Client: How does a small helical binder hold on to a surface where aromatic and aliphatic side chains lie among charged ones? It has to cover the greasy parts without stranding a charge away from water. My target is the addiction module toxin RelE from the Patescibacteria group.

The target sequence is: MYKVSFYTFSGNVSPIEEYLNSIEESVRAKILTKIHYIKVFGLARDVPDLKKITNTPLWEVRILGKDNIRIFCISLPYKEVKVLHIFAKKKQKTPIKEIKLALSRYQEILARST

The starting minibinder, 67 residues long, is: MKEGETPLEYFLRQLPIYLGMARDMYRDYLRYMRERERLGKSTPESRRETTRNFLEALAEMYREMVA

Predicted structure:
């Protein structure tokens, strides 16, 4: 299986956990189901509901329907996936702000690893 | 756990949620396996490994629900 971990601020606080605790239980269940799905399959092009964000290291996991949730994550060495950001997507808007946030968190993780 | 809720009441409230999650994950697992077979990427070994990983993920999800 793949290990899935959440982004944390420098103080070991996870905005991912805070978001999950702030939403309805039914929505949280859908997100957790996708997280466990990633544990089984990892991040690959042939995985349904998964899209690589062009010219970035980001992968987008989609939870379609009324909730319209997106999960941004990256692949790390040794079968690890890190969740960087979760948000509800607005229907007609490219999520440039959300992509920039996820990329900045990725750069933080790289800086900590060196 | 909600205010005033007993451990049994908590478990009974969580169980339908877990079963819904398990059903949805099983559906996604079947879609994945069909797609890999369609792409010619499926072998007996890869199917067994993926099935094992799927079952382990279900068990972990249940343990998290009851923790």
């Amino acid at each position: 299986m793949y290990k899935v971990s959440f982004y944390t601020f420098s103080g070991n606080v996870s905005p991912i956990e805070e978001y999950l605790n702030s939403i309805e239980e039914s929505v949280r269940a859908k997100i957790l189901t996708k997280i466990h799905y990633i544990k089984v399959f990892g991040l690959a092009r042939d995985v349904p509901d998964l899209k690589k964000i062009t010219n970035t290291p980001l992968w987008e996991v989609r939870i379609l329907g009324k909730d319209n949730i997106r999960i941004f994550c990256i692949s790390l060495p040794y079968k690890e996936v890190k969740v960087l950001h979760i948000f509800a997507k607005k229907k007609q808007k490219t999520p440039i702000k959300e992509i920039k946030l996820a990329l900045s968190r990725y750069q933080e993780i790289l800086a900590r690893s060196t | 756990m909600k205010e005033g809720e007993t451990p049994l009441e908590y478990f009974l409230r969580q169980l339908p949620i877990y079963l819904g999650m398990a059903r949805d994950m099983y559906r996604d697992y079947l879609r994945y396996m069909r797609e890999r077979e369609r792409l010619g990427k499926s072998t007996p070994e890869s199917r067994r490994e993926t099935t094992r990983n799927f079952l382990e993920a279900l068990a972990e999800m249940y343990r998290e629900m009851v923790a």

Consultant: We can compare each variant with the baseline, meaning the best design so far. Every structure and binding effect here is a computer prediction, not a measurement.

Client: What does M25->F do in the binder's first helix?

Consultant: It is far superior by the score and becomes the baseline. The starting design has no reliably placed binding mode, whereas F25 rests against the target's T33, H36 and Y37. A rigid aromatic ring probably fits this stretch of helix better than a flexible methionine, giving the binder a place to settle.

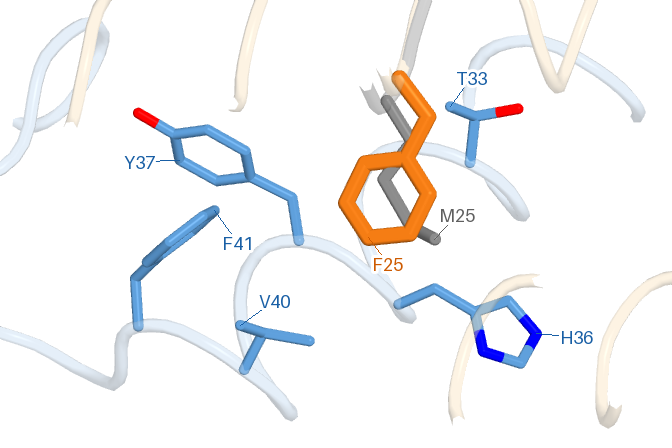
Binder M25->F near target T33, H36, Y37, V40 and F41, with the old side chain gray, the new one orange and target residues blue. Here and below, any dashes link polar atoms that lie close in one sampled model; the text counts only contacts that most of the models share.

Client: And N53->D, in the second helix?

Consultant: That variant is inferior, so N53 stays. The asparagine lies against target M1, and the aspartate touches both M1 and V40. The two are similar in size, so the likely cost is putting a negative charge beside nonpolar side chains.

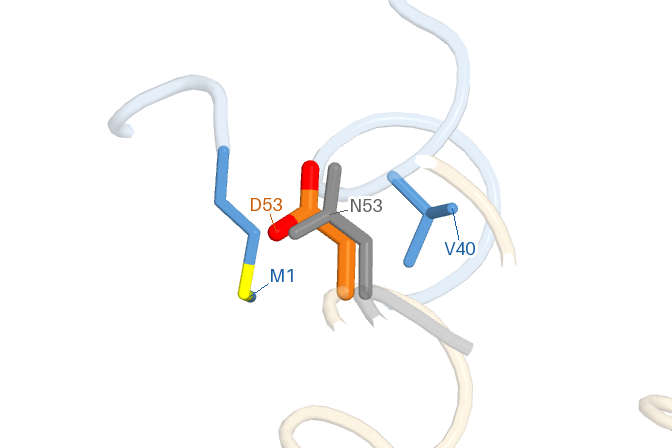
Binder N53->D with target M1 and V40.

Client: How does Q14->R in the first helix fare?

Consultant: It is superior by the score and is carried forward. The glutamine only grazes target E25, while the arginine forms a salt bridge with it. Longer reach and a positive charge seem to suit this acidic spot.

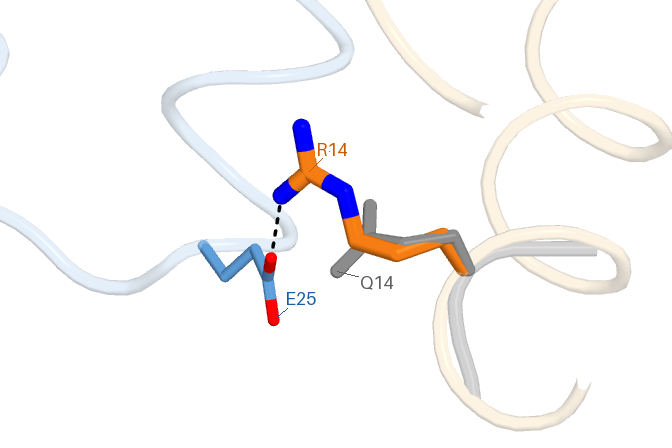
Binder Q14->R with target E25.

Client: What about R36->Q, farther along that helix?

Consultant: The result is inferior, and the baseline stands. A salt bridge to D46, in a target loop, becomes a hydrogen bond. A neutral amide can still meet the carboxylate, but losing the charge attraction may be the cost in this variant.

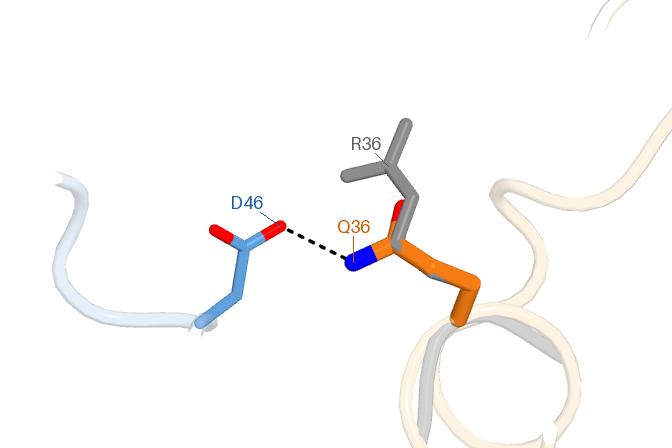
Binder R36->Q with target D46.

Client: And R13->N, also in the first helix?

Consultant: By the score it is far inferior, so R13 is kept. The arginine makes its own salt bridge to target E25, while the asparagine finds no lasting partner on the target. It is presumably too short to reach, and it brings no positive charge.

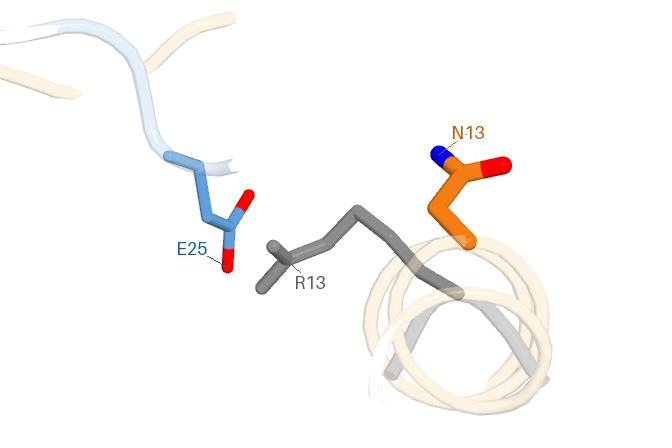
Binder R13->N with target E25.

Client: What happens with K41->H + A57->N, in the binder's loop and second helix?

Consultant: The pair is far inferior and is dropped. Binder position 41 trades a salt bridge to target D46 for a hydrogen bond. Where A57 simply rests on target H36, N57 also hydrogen-bonds to it and presses against K39 and V40. Binder E60 gains contact with target H36, and binder L39 leaves D46. The lost charge pair or a larger polar group in a tight space could be responsible, but this variant cannot separate them.

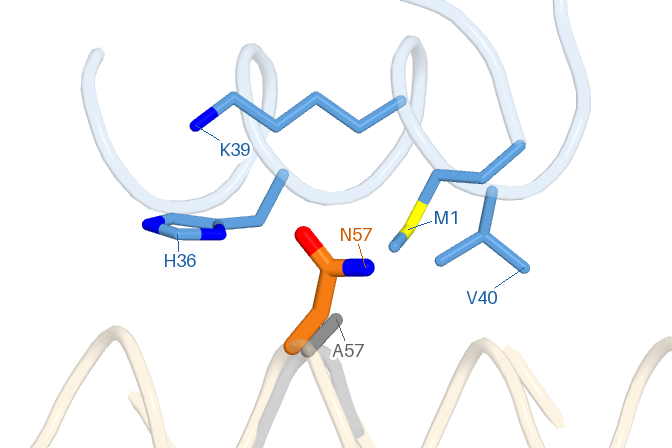
Binder A57->N with target M1, H36, K39 and V40.

Client: How about F54->V in the second helix?

Consultant: It comes out far inferior, and F54 remains. The phenylalanine only brushes target V40, and the valine brushes V40 and F41, which explains little. Elsewhere, binder A57 loses target H36 and binder R31 gains target P48. The large ring may help hold the binder's helices in position.

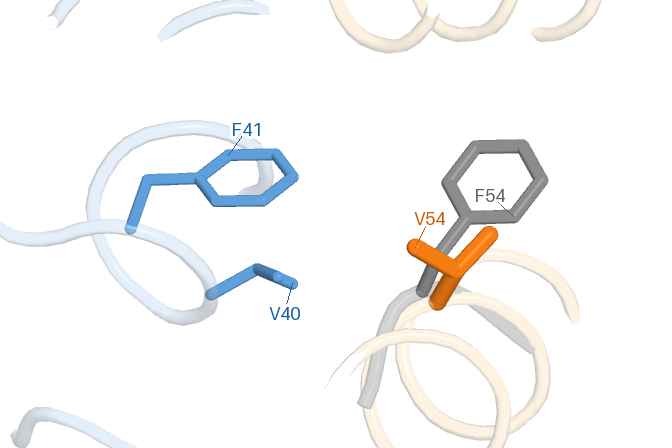
Binder F54->V with target V40 and F41.

Client: What does Y29->F do in the first helix?

Consultant: It is about level by the score, so the baseline keeps Y29. Either ring sits against target F41. That suggests the ring makes the contact and the hydroxyl adds little.

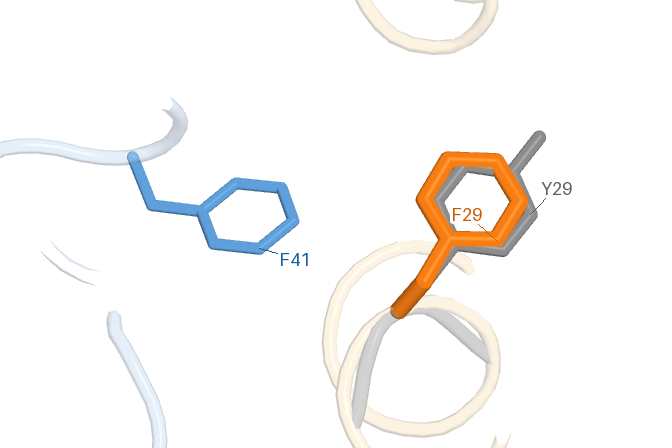
Binder Y29->F with target F41.

Client: And D24->L, in the same helix?

Consultant: This replacement is far inferior and is left behind. Neither side chain holds a steady contact with the target, but the neighbors shift. Binder F25 loses target T33, and binder M21 moves from target A29 to K30 and T33. At target E25, binder I17 loses its packing while R14 gains some. I infer an indirect effect on how the first helix sits.

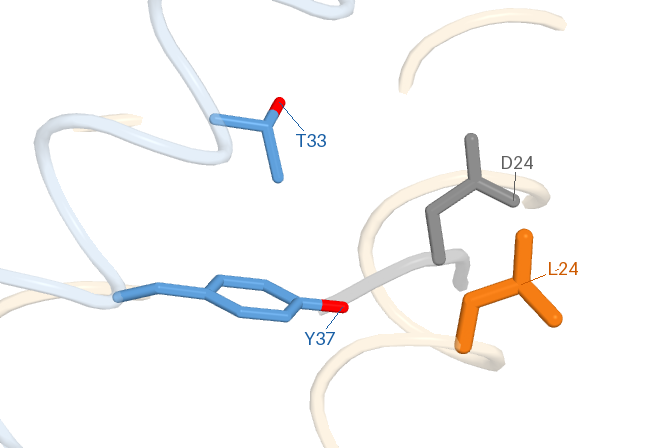
Binder D24->L with target T33 and Y37.

Client: Back in the second helix, what about F54->M?

Consultant: It is far inferior, so F54 stays again. Methionine skims target V40 much as phenylalanine does. As with valine, binder A57 loses target H36 and binder R31 gains P48. Binder L39 also leaves target D46, and binder E60 gains H36. Since neither a small branched side chain nor a long flexible one substitutes, the ring's shape and bulk probably matter beyond its greasiness.

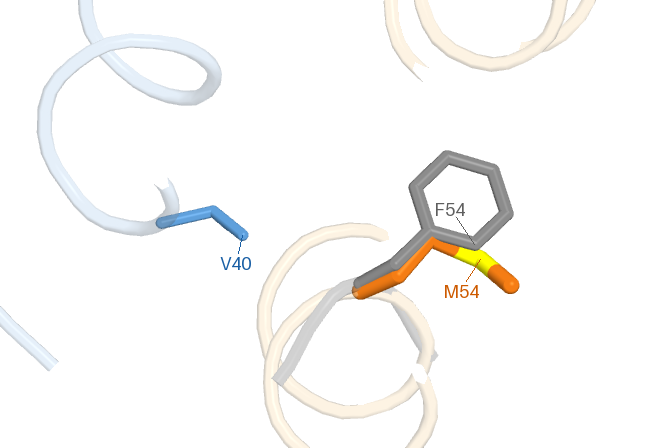
Binder F54->M with target V40.

Client: How does M61->T fare, later in that helix?

Consultant: The variant is far inferior by the score and is not kept. M61 lies against target H36, and with threonine the binder no longer has a dependable predicted placement. Threonine is shorter, more polar and less comfortable in a helix, so it may both remove the contact and unsettle the backbone.

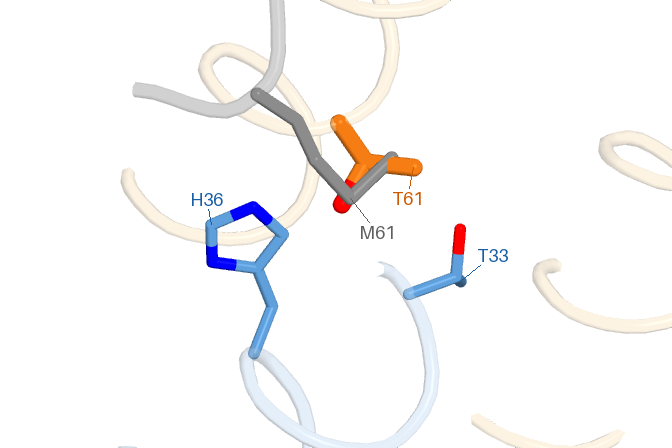
Binder M61->T with target T33 and H36.

Client: What about R36->Q + M65->Q, one in each helix?

Consultant: Together they are superior, and both enter the baseline. The contacts do not explain why. Binder position 36 goes from a salt bridge with target D46 to a faint touch, and position 65 only grazes target L32 either way. Binder R13 loses its salt bridge to target E25, while binder L39 and A57 lose their packing on D46 and H36. R36->Q alone is inferior against the same baseline, which points to M65->Q as the helpful replacement, at least alongside Q36.

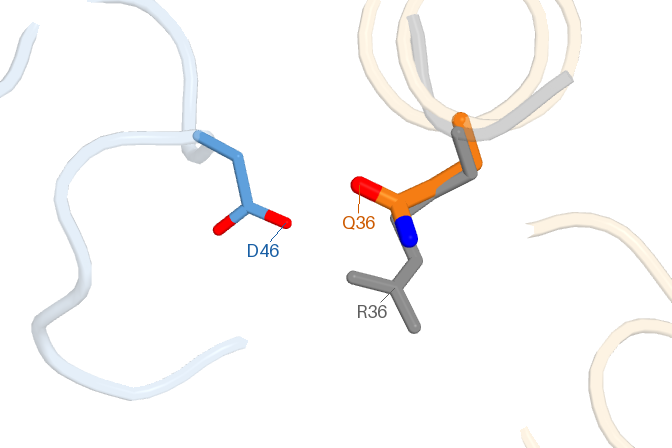
Binder R36->Q with target D46.

Client: And E60->D in the second helix?

Consultant: The score is essentially unchanged, and E60 stays. The glutamate forms a salt bridge with target K39, while the shorter aspartate only brushes target M1 and H36. That bridge seems to contribute little, perhaps because water competes for both charges.

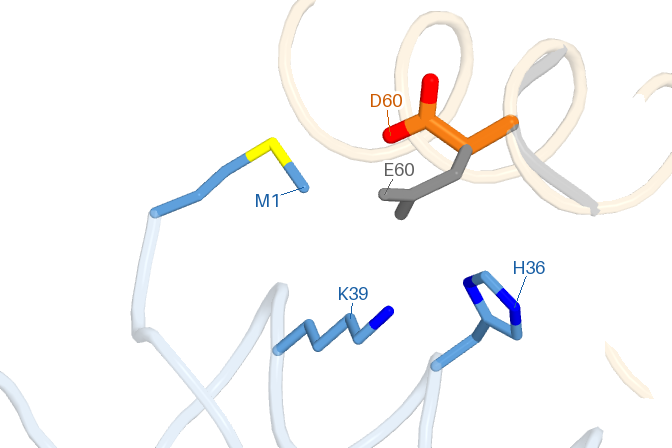
Binder E60->D with target M1, H36 and K39.

Client: What comes of I17->M + N53->F, in the first and second helices?

Consultant: That combination is far inferior, and neither is adopted. Binder M17 keeps the isoleucine's contact with target E25 and adds A29, while F53 rests on target M1 as the asparagine does. Binder L39 gains target D46 and binder M61 gains T33, but binder Y29 comes off target F41. Losing that aromatic contact may outweigh the additions, though neither replacement can be blamed alone.

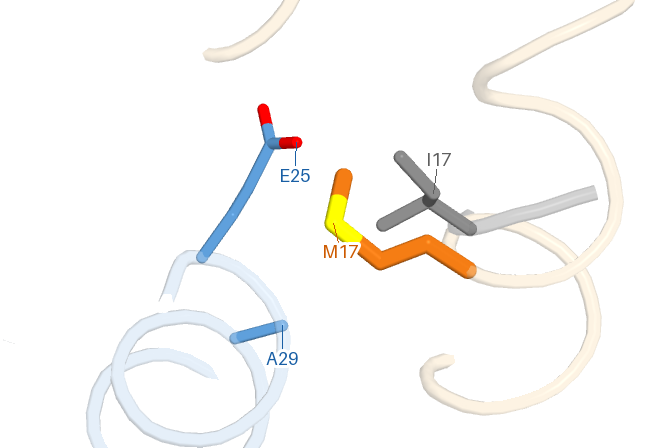
Binder I17->M with target E25 and A29.

Client: And I17->L + E64->H, again one in each helix?

Consultant: Far inferior by the score, so the baseline holds. Binder L17 touches target A29 as well as the original E25, and binder M61 gains target T33. However, E64 hydrogen-bonds to target H36, and H64 has no steady partner. The cost could come from that lost bond or from the changed shape at position 17.

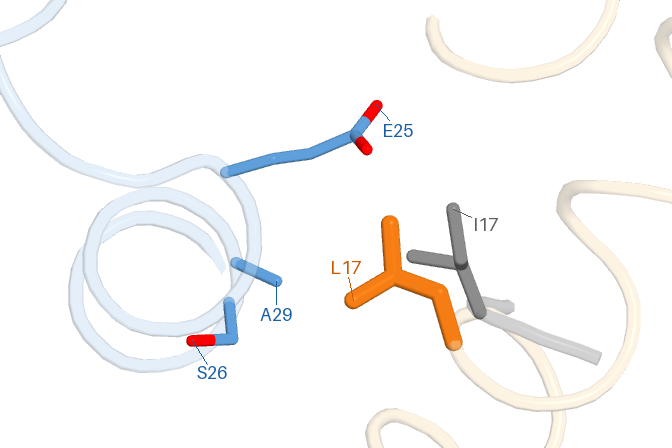
Binder I17->L with target E25, S26 and A29.

Client: What about E60->T + E64->P, both in the second helix?

Consultant: This variant is far inferior and is set aside. T60 gives up the salt bridge to target K39 and only grazes H36, while P64 loses the hydrogen bond to H36. Binder F25, L39 and A57 gain contacts with target V40, D46 and M1, respectively, but binder Y29 loses F41. Proline lacks the backbone hydrogen a helix needs, so distortion may add to the lost polar contacts. The two effects are not separated here.

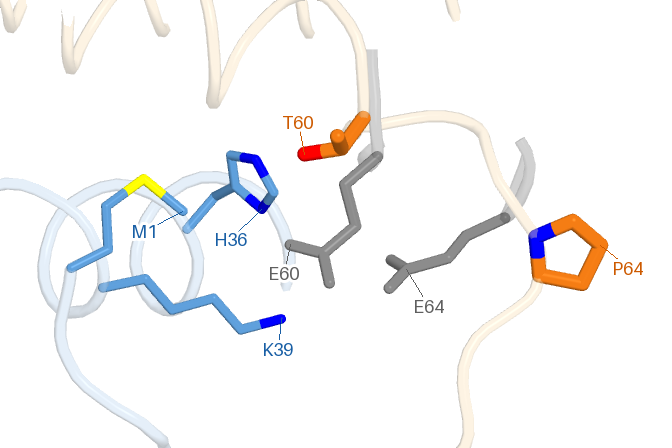
Binder E60->T + E64->P with target M1, H36 and K39.

Client: Which design is best overall?

Consultant: The one carrying Q14->R + M25->F + R36->Q + M65->Q. It is far superior to the start by the score, and its interface is predicted with confidence.

Its sequence is: MKEGETPLEYFLRRLPIYLGMARDFYRDYLRYMREQERLGKSTPESRRETTRNFLEALAEMYREQVA

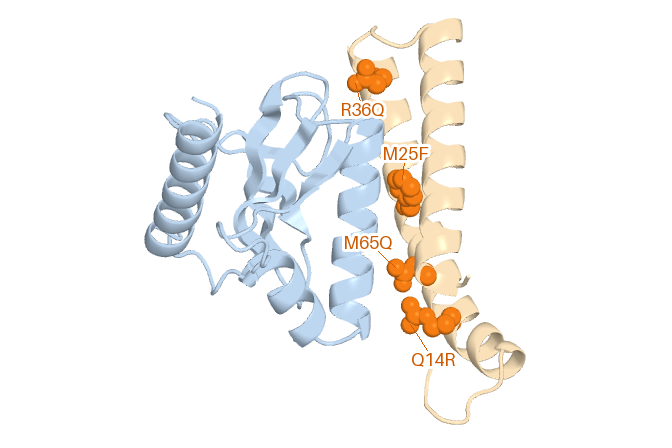
The whole final complex, with the target pale blue, the binder pale orange and side chains that differ from the start as orange spheres.

Client: So what does this target want from a binder?

Consultant: The predictions favor an aromatic and nonpolar center. Binder F25 covers target T33, H36 and Y37, and the long side chain of binder M61 also meets H36. Binder Y29, Y32 and T50 gather around target F41, with phenylalanine serving about equally at position 29. Binder I17 and M21 extend the packing to target E25 and A29.

Around that center, they favor complementary polar groups, most clearly arginine at binder position 14 facing target E25. The final model also pairs binder K41 with target D46, D28 with K34, R31 with D49 and E64 with H36, though no variant isolates their worth. Binder position 60 accepts either acid, and glutamine at 36 is favored only together with glutamine at 65.

On the binder, the predictions argue against aspartate at 53, asparagine at 13 and threonine at 61, and they suggest caution with proline in the second helix. They also favor keeping F54 and D24, which have little or no contact with the target yet appear to keep the contacting residues in place.